Engineer: The target is a cyclic nucleotide-binding domain protein from Tetrahymena thermophila, possibly just one domain of it: MCSGQIGDKGASGLGSGLAKCINLSNLTLSLGGNQIGDEGASGLGSALANCVILSNLTLELDGNQIGDEGASVLGFALAKCINLSNLTLNLGQNQIGAKGASDLGSGLAKCINLSNLTLHLKDNEIDAKGTSGLGSALAKCINLSNLTLNLRLNQFDAKGASGLGSALAKCINLSNLTLELEQKQFICFGL

The starting binder is a nanobody: QVQLVETGGGLVQPGGSLRLSCTASGFAVSFANLRWVRQAPGKGLEWLSGIRAQTGKKTYADSVKGRFTISRDNAKNTLYLQMNSLQPDDTAVYFCAALPGYKYGGKWYFYDPDYWGQGTQVTVSS

Backbone model:
Amino acid sequence: MCSGQIGDKGASGLGSGLAKCINLSNLTLSLGGNQIGDEGASGLGSALANCVILSNLTLELDGNQIGDEGASVLGFALAKCINLSNLTLNLGQNQIGAKGASDLGSGLAKCINLSNLTLHLKDNEIDAKGTSGLGSALAKCINLSNLTLNLRLNQFDAKGASGLGSALAKCINLSNLTLELEQKQFICFGL
Amino acid sequence: QVQLVETGGGLVQPGGSLRLSCTASGFAVSFANLRWVRQAPGKGLEWLSGIRAQTGKKTYADSVKGRFTISRDNAKNTLYLQMNSLQPDDTAVYFCAALPGYKYGGKWYFYDPDYWGQGTQVTVSS
């Protein structure tokens, strides 16, 4: 028997309900570890696109099954949230690659009022092309003053990390930047 | 105590094959996000292949797709990398790595940090 996860159907149903809540300015959704795939992410994204006065969003979707398609749809949907000023988006431990990362960044670049972004993408499938695409897109977030970006345990090398750093150096309006890029962490058990 | 131990490296001629093993203790490989990574002499780390705990999805770097196959044996708690059509450019130290997880209340959780083996040398030369 499946445990009580909400899955794609549950996420889509929640999305349908949220789409009717047109006056939301603050939303927190904790949906980690729920076997939500691209279909569920798309349902949630469609709902969020109707939340036009949303200014603060925390969306935890870590430990699901979201790939490039779902990440792209979420990015596109968030681009419609033009009043968004604070976003925490946790997409860690999913299956997002270069296309999804780039499209997510491009969507966020359309959030002209976004000033605080925390983006967790730890343990996905993002390679050097993806880090370059994401960096280039985030560099277009002209009002961004605080960025936390976690890309640990992905699929890029030192060249990809350097490319991301170069892209973000163009963000002259950032006051605070936290980058977590480590691809290897040893635990030593010495005697 | 979490440990990963790689075996199966060695010297092989171009065109040859090797099978690397990575035996885990302290966690079940069936509940971990698993990967193989290599480091050639004087180069940085190169991700090669991985298995996702939740879905069993396997992914491969373009450089090894079609030649390398990742698999696991849950009964032996072991991750494998079958390497075929080896060429001199495949010479490297090969590491296995894992991000262990568990299910609670129907939800997936993953530990932090990840764990790495000590590596096994693969040398491809005539």

Where do they meet?

Analyst: Mostly along the target's loops. With each chain numbered sequentially, not by an antibody scheme, the binder's CDR2 faces target Q65, Q95 and the acidic D123 and E125. CDR3 stretches from target G33 past Q93 to L153 and the basic K122 and R152, while the framework rests against target Q155 and K184. All structures and outcomes here are computed rather than measured, so real binding may differ.

Engineer: Binder F110 lies against target Q93, and binder D114 against target L153. What do F110N and D114L do?

Analyst: Predicted affinity decreases sharply. The variant has no reliable docking position, so its contacts are unknown. Losing the aromatic surface may matter, but the two mutations can't be separated.

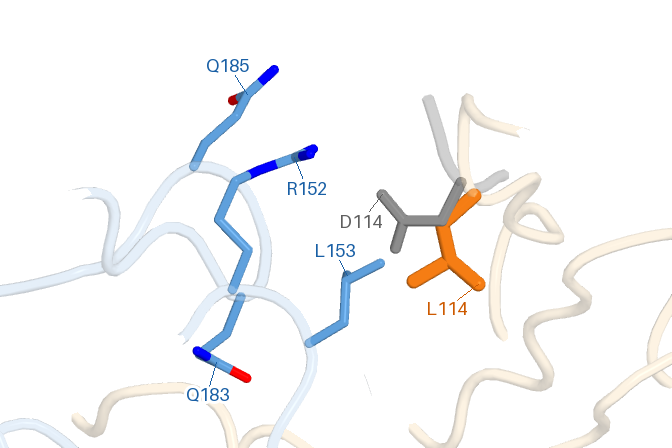
D114L is shown near target L153 and Q185, with the old side chain gray, the new one orange and target residues blue. These views use one predicted model apiece and draw its polar contacts as dashes; some don't hold up in repeat predictions, and the text doesn't count them.

Engineer: What about K103Y with F110S? The lysine only grazes target Q5, while the phenylalanine covers target Q93.

Analyst: There is again a large decrease in predicted affinity, with no dependable pose. Serine is too small to replace a ring, which is a plausible cause, though K103Y could contribute.

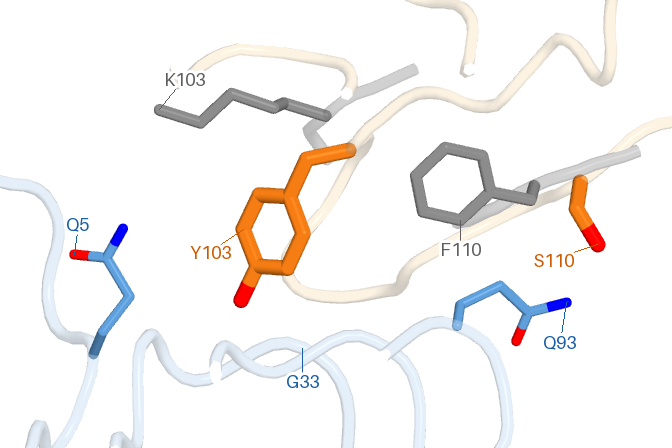
F110S and K103Y are laid onto the earlier design's pose, near target Q5, G33 and Q93.

Engineer: Binder K107 sits against target G33. How does K107H fare alongside D114Y, next to target L153?

Analyst: Predicted affinity decreases steeply, and the binder's placement becomes uncertain. Both mutations exchange a charged side chain for a ring, and either may fit poorly against these loops.

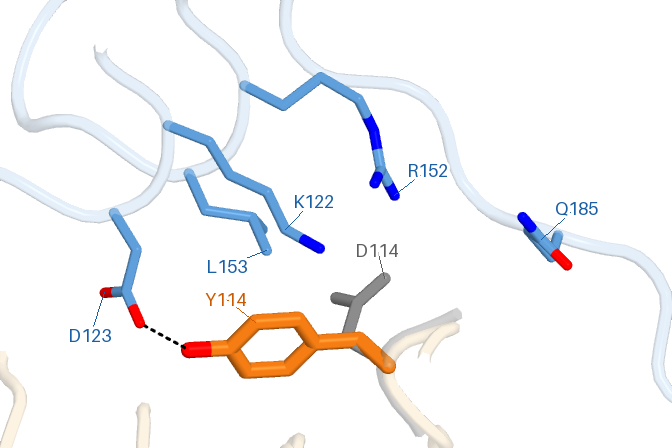
D114Y is shown with target R152, L153 and Q185.

Engineer: Take R52Y, F110I and Y115M. What do the original residues touch, and what happens?

Analyst: Binder R52 forms a salt bridge with target D123, hydrogen bonds to the target backbone at N94 and D123, and leans on target Q95. Binder F110 meets target Q93, and binder Y115 has no consistent partner. Predicted affinity decreases greatly, and no clear pose emerges. The arginine's lost network is a likely contributor.

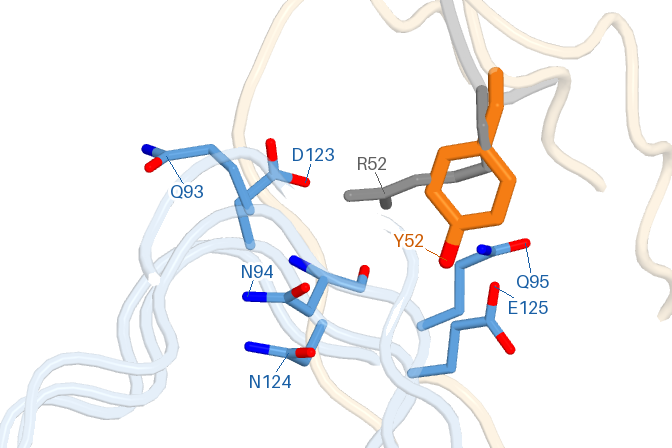
R52Y is laid onto the earlier design's pose, beside target N94, Q95 and D123.

Engineer: And R52N alone, at that same contact with target D123?

Analyst: That is enough for a large decrease in predicted affinity, leaving no trustworthy complex. Asparagine can hydrogen bond, so I infer that the position needs arginine's charge, its reach, or both.

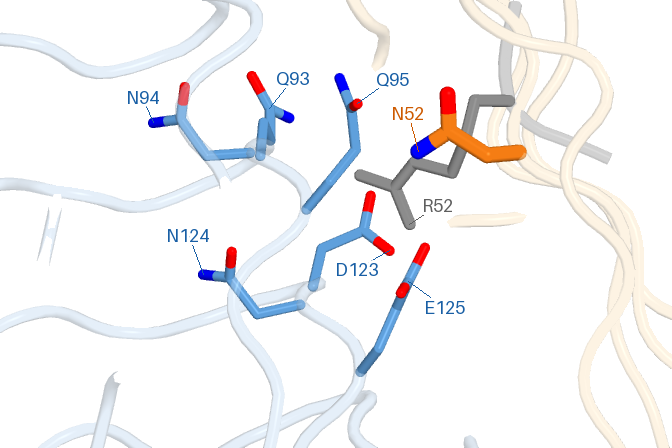
R52N is shown with target N94, Q95 and D123.

Engineer: What follows from T55S, D112S and Y115V? The threonine touches target Q65, the aspartate forms salt bridges with target K122 and R152, and the tyrosine makes no lasting contact.

Analyst: Predicted affinity decreases markedly, and the docking is unresolved. Removing the acid from a basic patch is a reasonable suspect, although it isn't isolated here.

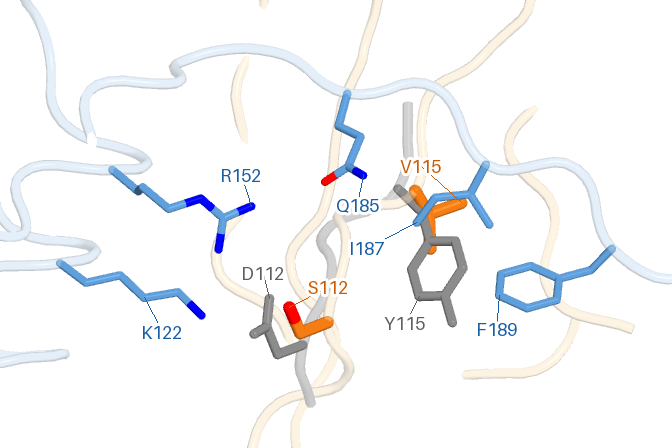
D112S and Y115V are shown near target K122, R152 and I187.

Engineer: Binder K57 has a salt bridge to target E125. What does K57R do?

Analyst: Predicted affinity increases, making this the current lead. Arginine keeps the salt bridge and also lies against target Q95 and E125, while binder Q54 gains a hydrogen bond to target Q65. The broad, flat guanidinium group probably adds contact surface while preserving the charge.

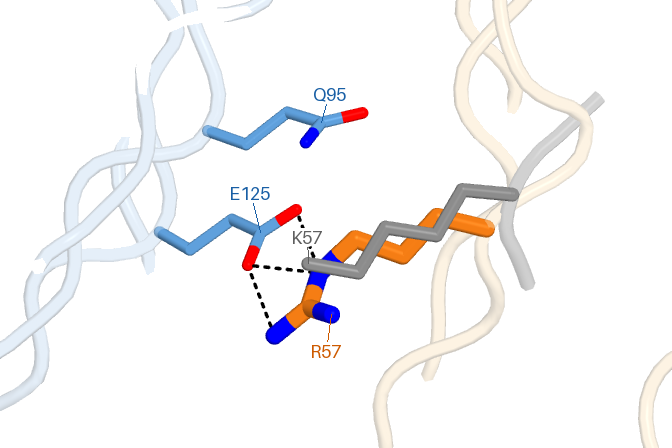
K57R is shown with target Q95 and E125.

Engineer: On that lead, consider K107R and D114A. The lysine touches target G33, and the aspartate touches target L153 and now bonds to the backbone of target Q185.

Analyst: The pair increases predicted affinity and joins K57R in the current lead. Binder R107 stays against target G33 and adds a hydrogen bond to the backbone of target G32. Alanine keeps only the contact with target L153. Elsewhere, binder R35 gains a salt bridge to target D123 and a bond to the backbone of target L153. Arginine suits exposed backbone carbonyls, and alanine may let the surfaces settle closer, but neither can take sole credit.

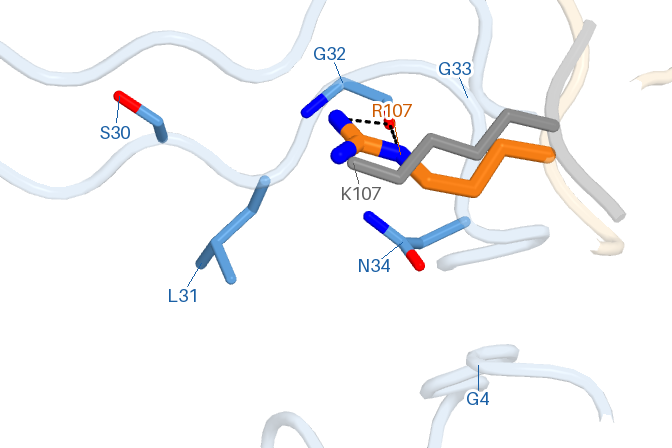
K107R is shown beside target G32, G33 and N34.

Engineer: How about G101A, K103V and D112E? The glycine has no regular partner, the lysine brushes target Q5 and Q35, and the aspartate now makes only a backbone hydrogen bond to target K122.

Analyst: Predicted affinity increases, and all three are carried into the current lead. Binder E112 forms salt bridges with target K122 and R152 and hydrogen bonds to target Q185. Binder N33 and T59 settle against target D123 and E125 respectively, though binder Q54 loses its bond to target Q65. Glutamate's extra reach is the likeliest explanation. Binder A101 and V103 make no stable target contact, but could influence the loop's shape.

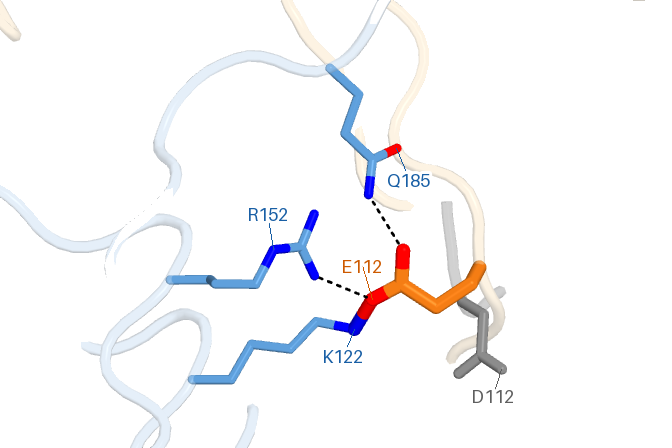
D112E is shown with target K122, R152 and Q185.

Engineer: What happens with Q54T, L99S and W108T?

Analyst: The glutamine bonds to the backbone of target G63 and touches target Q65. The leucine nestles among target Q93, D123 and L153, and the tryptophan pairs backbone to backbone with target G33. Replacing them decreases predicted affinity sharply, with no convincing pose. All three side chains shrink, so lost packing may be responsible.

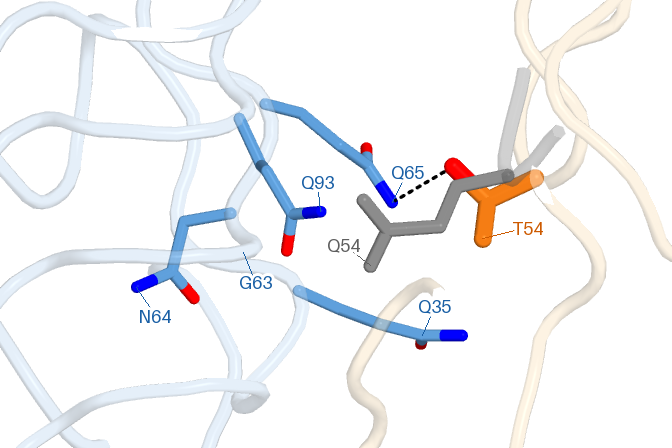
Q54T is shown near target G63, N64 and Q65.

Engineer: And R107K with F110I? The arginine bonds to target G32 and lies along target G33 and N34, while the ring covers target G63 and Q93.

Analyst: Predicted affinity decreases heavily, and the binder can't be placed reliably. Keeping a positive charge and a hydrophobic group isn't enough, which suggests that shape matters at one or both positions.

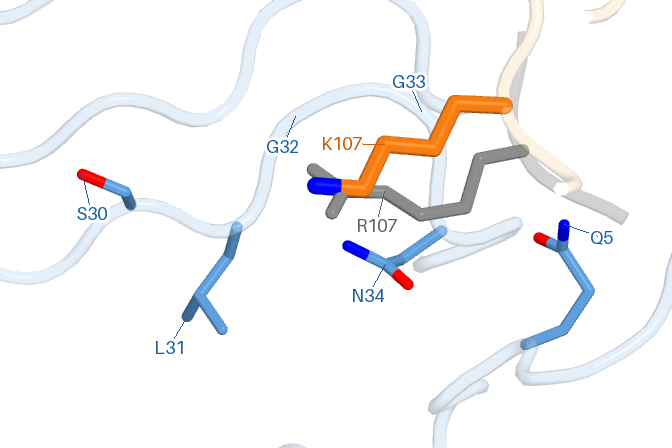
R107K is shown with target G32, G33 and N34.

Engineer: What about R35S, R107Q and P113E?

Analyst: Binder R35 pairs with target D123 and bonds to the target backbone at L153 and N154. Binder R107 holds the target's G32 loop, and the proline skims target Q185. The decrease in predicted affinity is large. Serine loses steady contact and glutamine only brushes the loop, while binder N33 and T59 also lose contacts. Binder E113 does gain a salt bridge to target R152, but that apparently can't offset the losses.

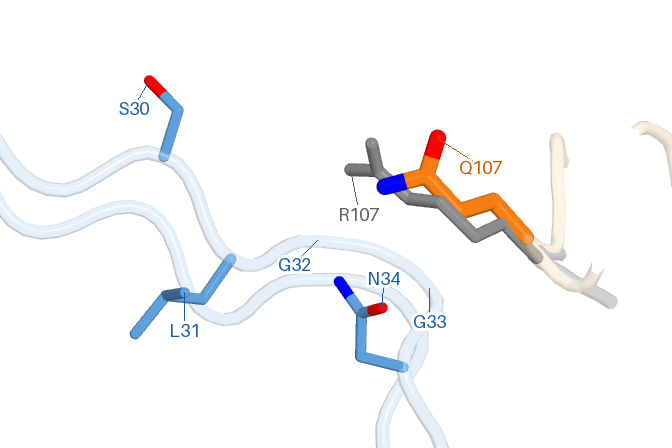
R107Q is shown beside target G32, G33 and N34.

Engineer: Binder G105 lightly touches target S3, G4 and Q5. What does G105Q change?

Analyst: Predicted affinity is essentially unchanged, so the current lead keeps glycine. The glutamine makes a backbone hydrogen bond to target S3, while binder T59 loses its packing against target E125. This peripheral position seems to tolerate a larger residue without benefiting.

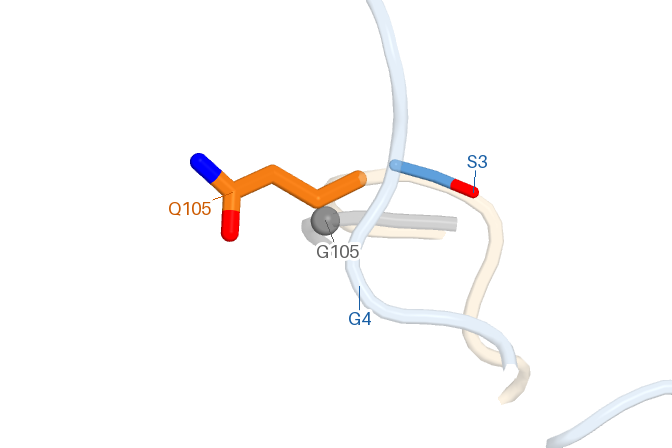
G105Q is shown with target S3 and G4.

Engineer: Suppose R52Y, R107S and W108Q come together. The original residues engage target N94 and D123, the target's G32 loop, and the backbone of target G33, respectively.

Analyst: Predicted affinity decreases greatly, without a credible pose. That fits the sensitivity seen with R52N, although disturbing CDR3 could add to the cost.

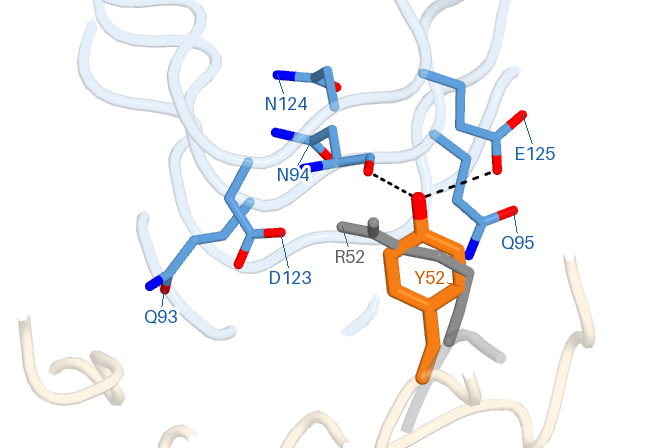
R52Y is shown near target N94, D123 and E125.

Engineer: How do R57Q, T59W and G106L fare?

Analyst: The arginine pairs with target E125 and touches target Q95. The threonine also meets that glutamate and bonds to target Q155, and the glycine grazes target S3, Q5, G33 and Q35. A steep decrease in predicted affinity follows, with the docking uncertain. Lost charge pairing or crowding by the bulkier residues could explain it.

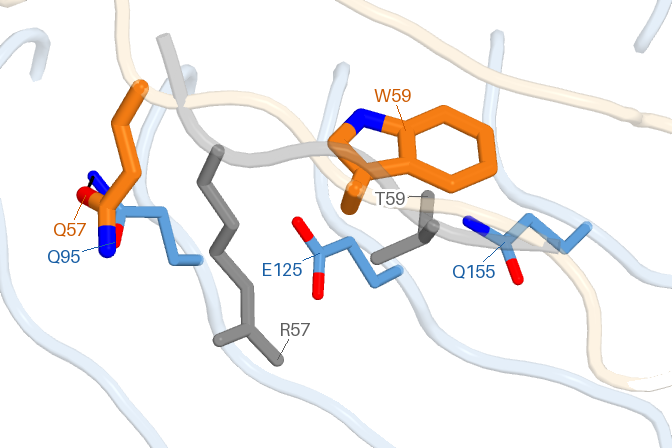
T59W and R57Q are shown with target Q95, E125 and Q155.

Engineer: What of R35Y and A114Q? Both original residues touch target L153, and the arginine also bridges to target D123.

Analyst: This variant decreases predicted affinity sharply and has no well-defined pose. Tyrosine can't form that salt bridge, and glutamine may be too large for the alanine's place, but their shares are unknown.

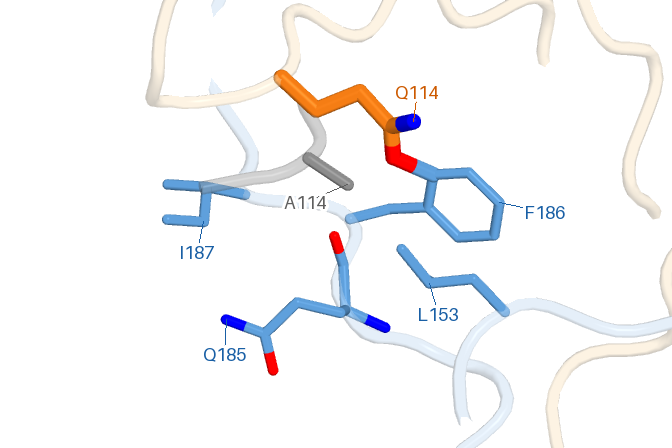
A114Q is shown near target L153, Q185 and I187.

Engineer: And R52S with T55I? The arginine holds target N94 and D123, while the threonine touches target Q65 and hydrogen bonds to target Q95.

Analyst: Predicted affinity decreases by a wide margin, and the new contacts can't be assigned. Serine lacks arginine's charge and length, and isoleucine lacks threonine's hydroxyl, so CDR2 probably loses polar interactions.

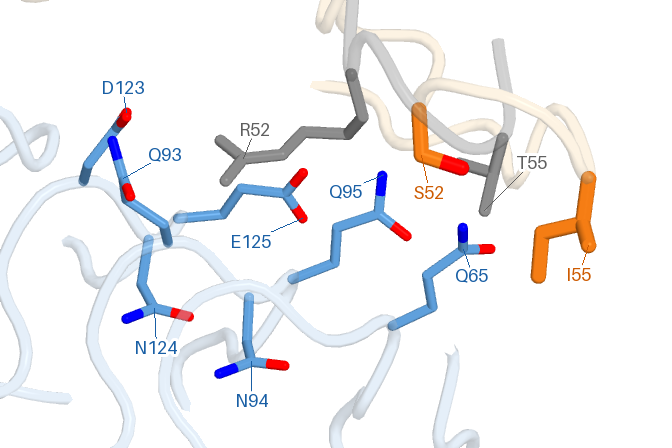
R52S and T55I are shown with target Q65, Q95 and D123.

Engineer: What do R107K and A114E do, where arginine bonds to the backbone of target G32 and alanine rests on target L153?

Analyst: They bring a large decrease in predicted affinity. Lysine still touches target G33 but lacks the backbone bond, and glutamate still touches target L153. Binder R35 loses its salt bridge to target D123 and its bond to target L153, gaining one to the backbone of target Q183. Binder N33 also loses packing on target D123. This roughly reverses the gains from K107R and D114A, suggesting that an acid at binder position 114 may divert binder R35, though the lysine could matter too.

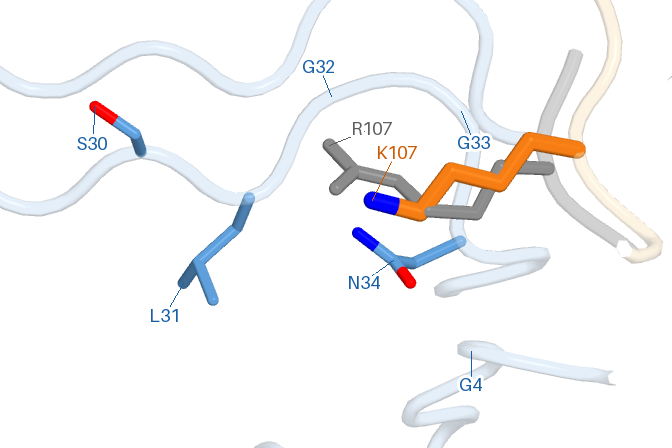
R107K is shown beside target G32, G33 and N34.

Engineer: Which design comes out best overall?

Analyst: The one carrying K57R, G101A, K103V, K107R, D112E and D114A, with a confidently modelled interface and a large increase in predicted affinity over the start: QVQLVETGGGLVQPGGSLRLSCTASGFAVSFANLRWVRQAPGKGLEWLSGIRAQTGRKTYADSVKGRFTISRDNAKNTLYLQMNSLQPDDTAVYFCAALPAYVYGGRWYFYEPAYWGQGTQVTVSS

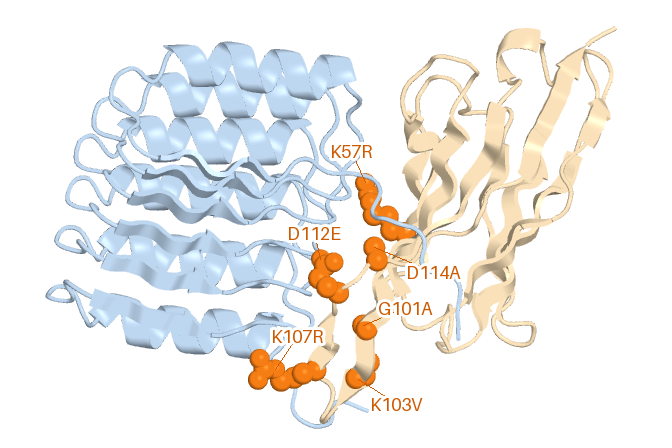
The whole final complex is shown with the target pale blue, the binder pale orange and the side chains that differ from the start as orange spheres.

Engineer: So what does this target want from a binder?

Analyst: The predictions favor long charged side chains matched to the target's loops. On the binder, that means R35 and R52 at target D123 and nearby backbone, R57 at target E125, R107 at the backbone of target G32, and E112 at target K122 and R152. Only binder positions 52 and 57 have support from single mutations, so the other preferences are inferred from combinations.

They also favor keeping the binder's nonpolar packing: an aromatic F110 on target Q93, L99 among target Q93, D123 and L153, and a small, neutral A114 beside target L153. They argue against replacing the interface arginines, shrinking the packing residues, or putting bulk or an acid at binder position 114. An added contact at the rim, as at binder position 105, need not increase predicted affinity.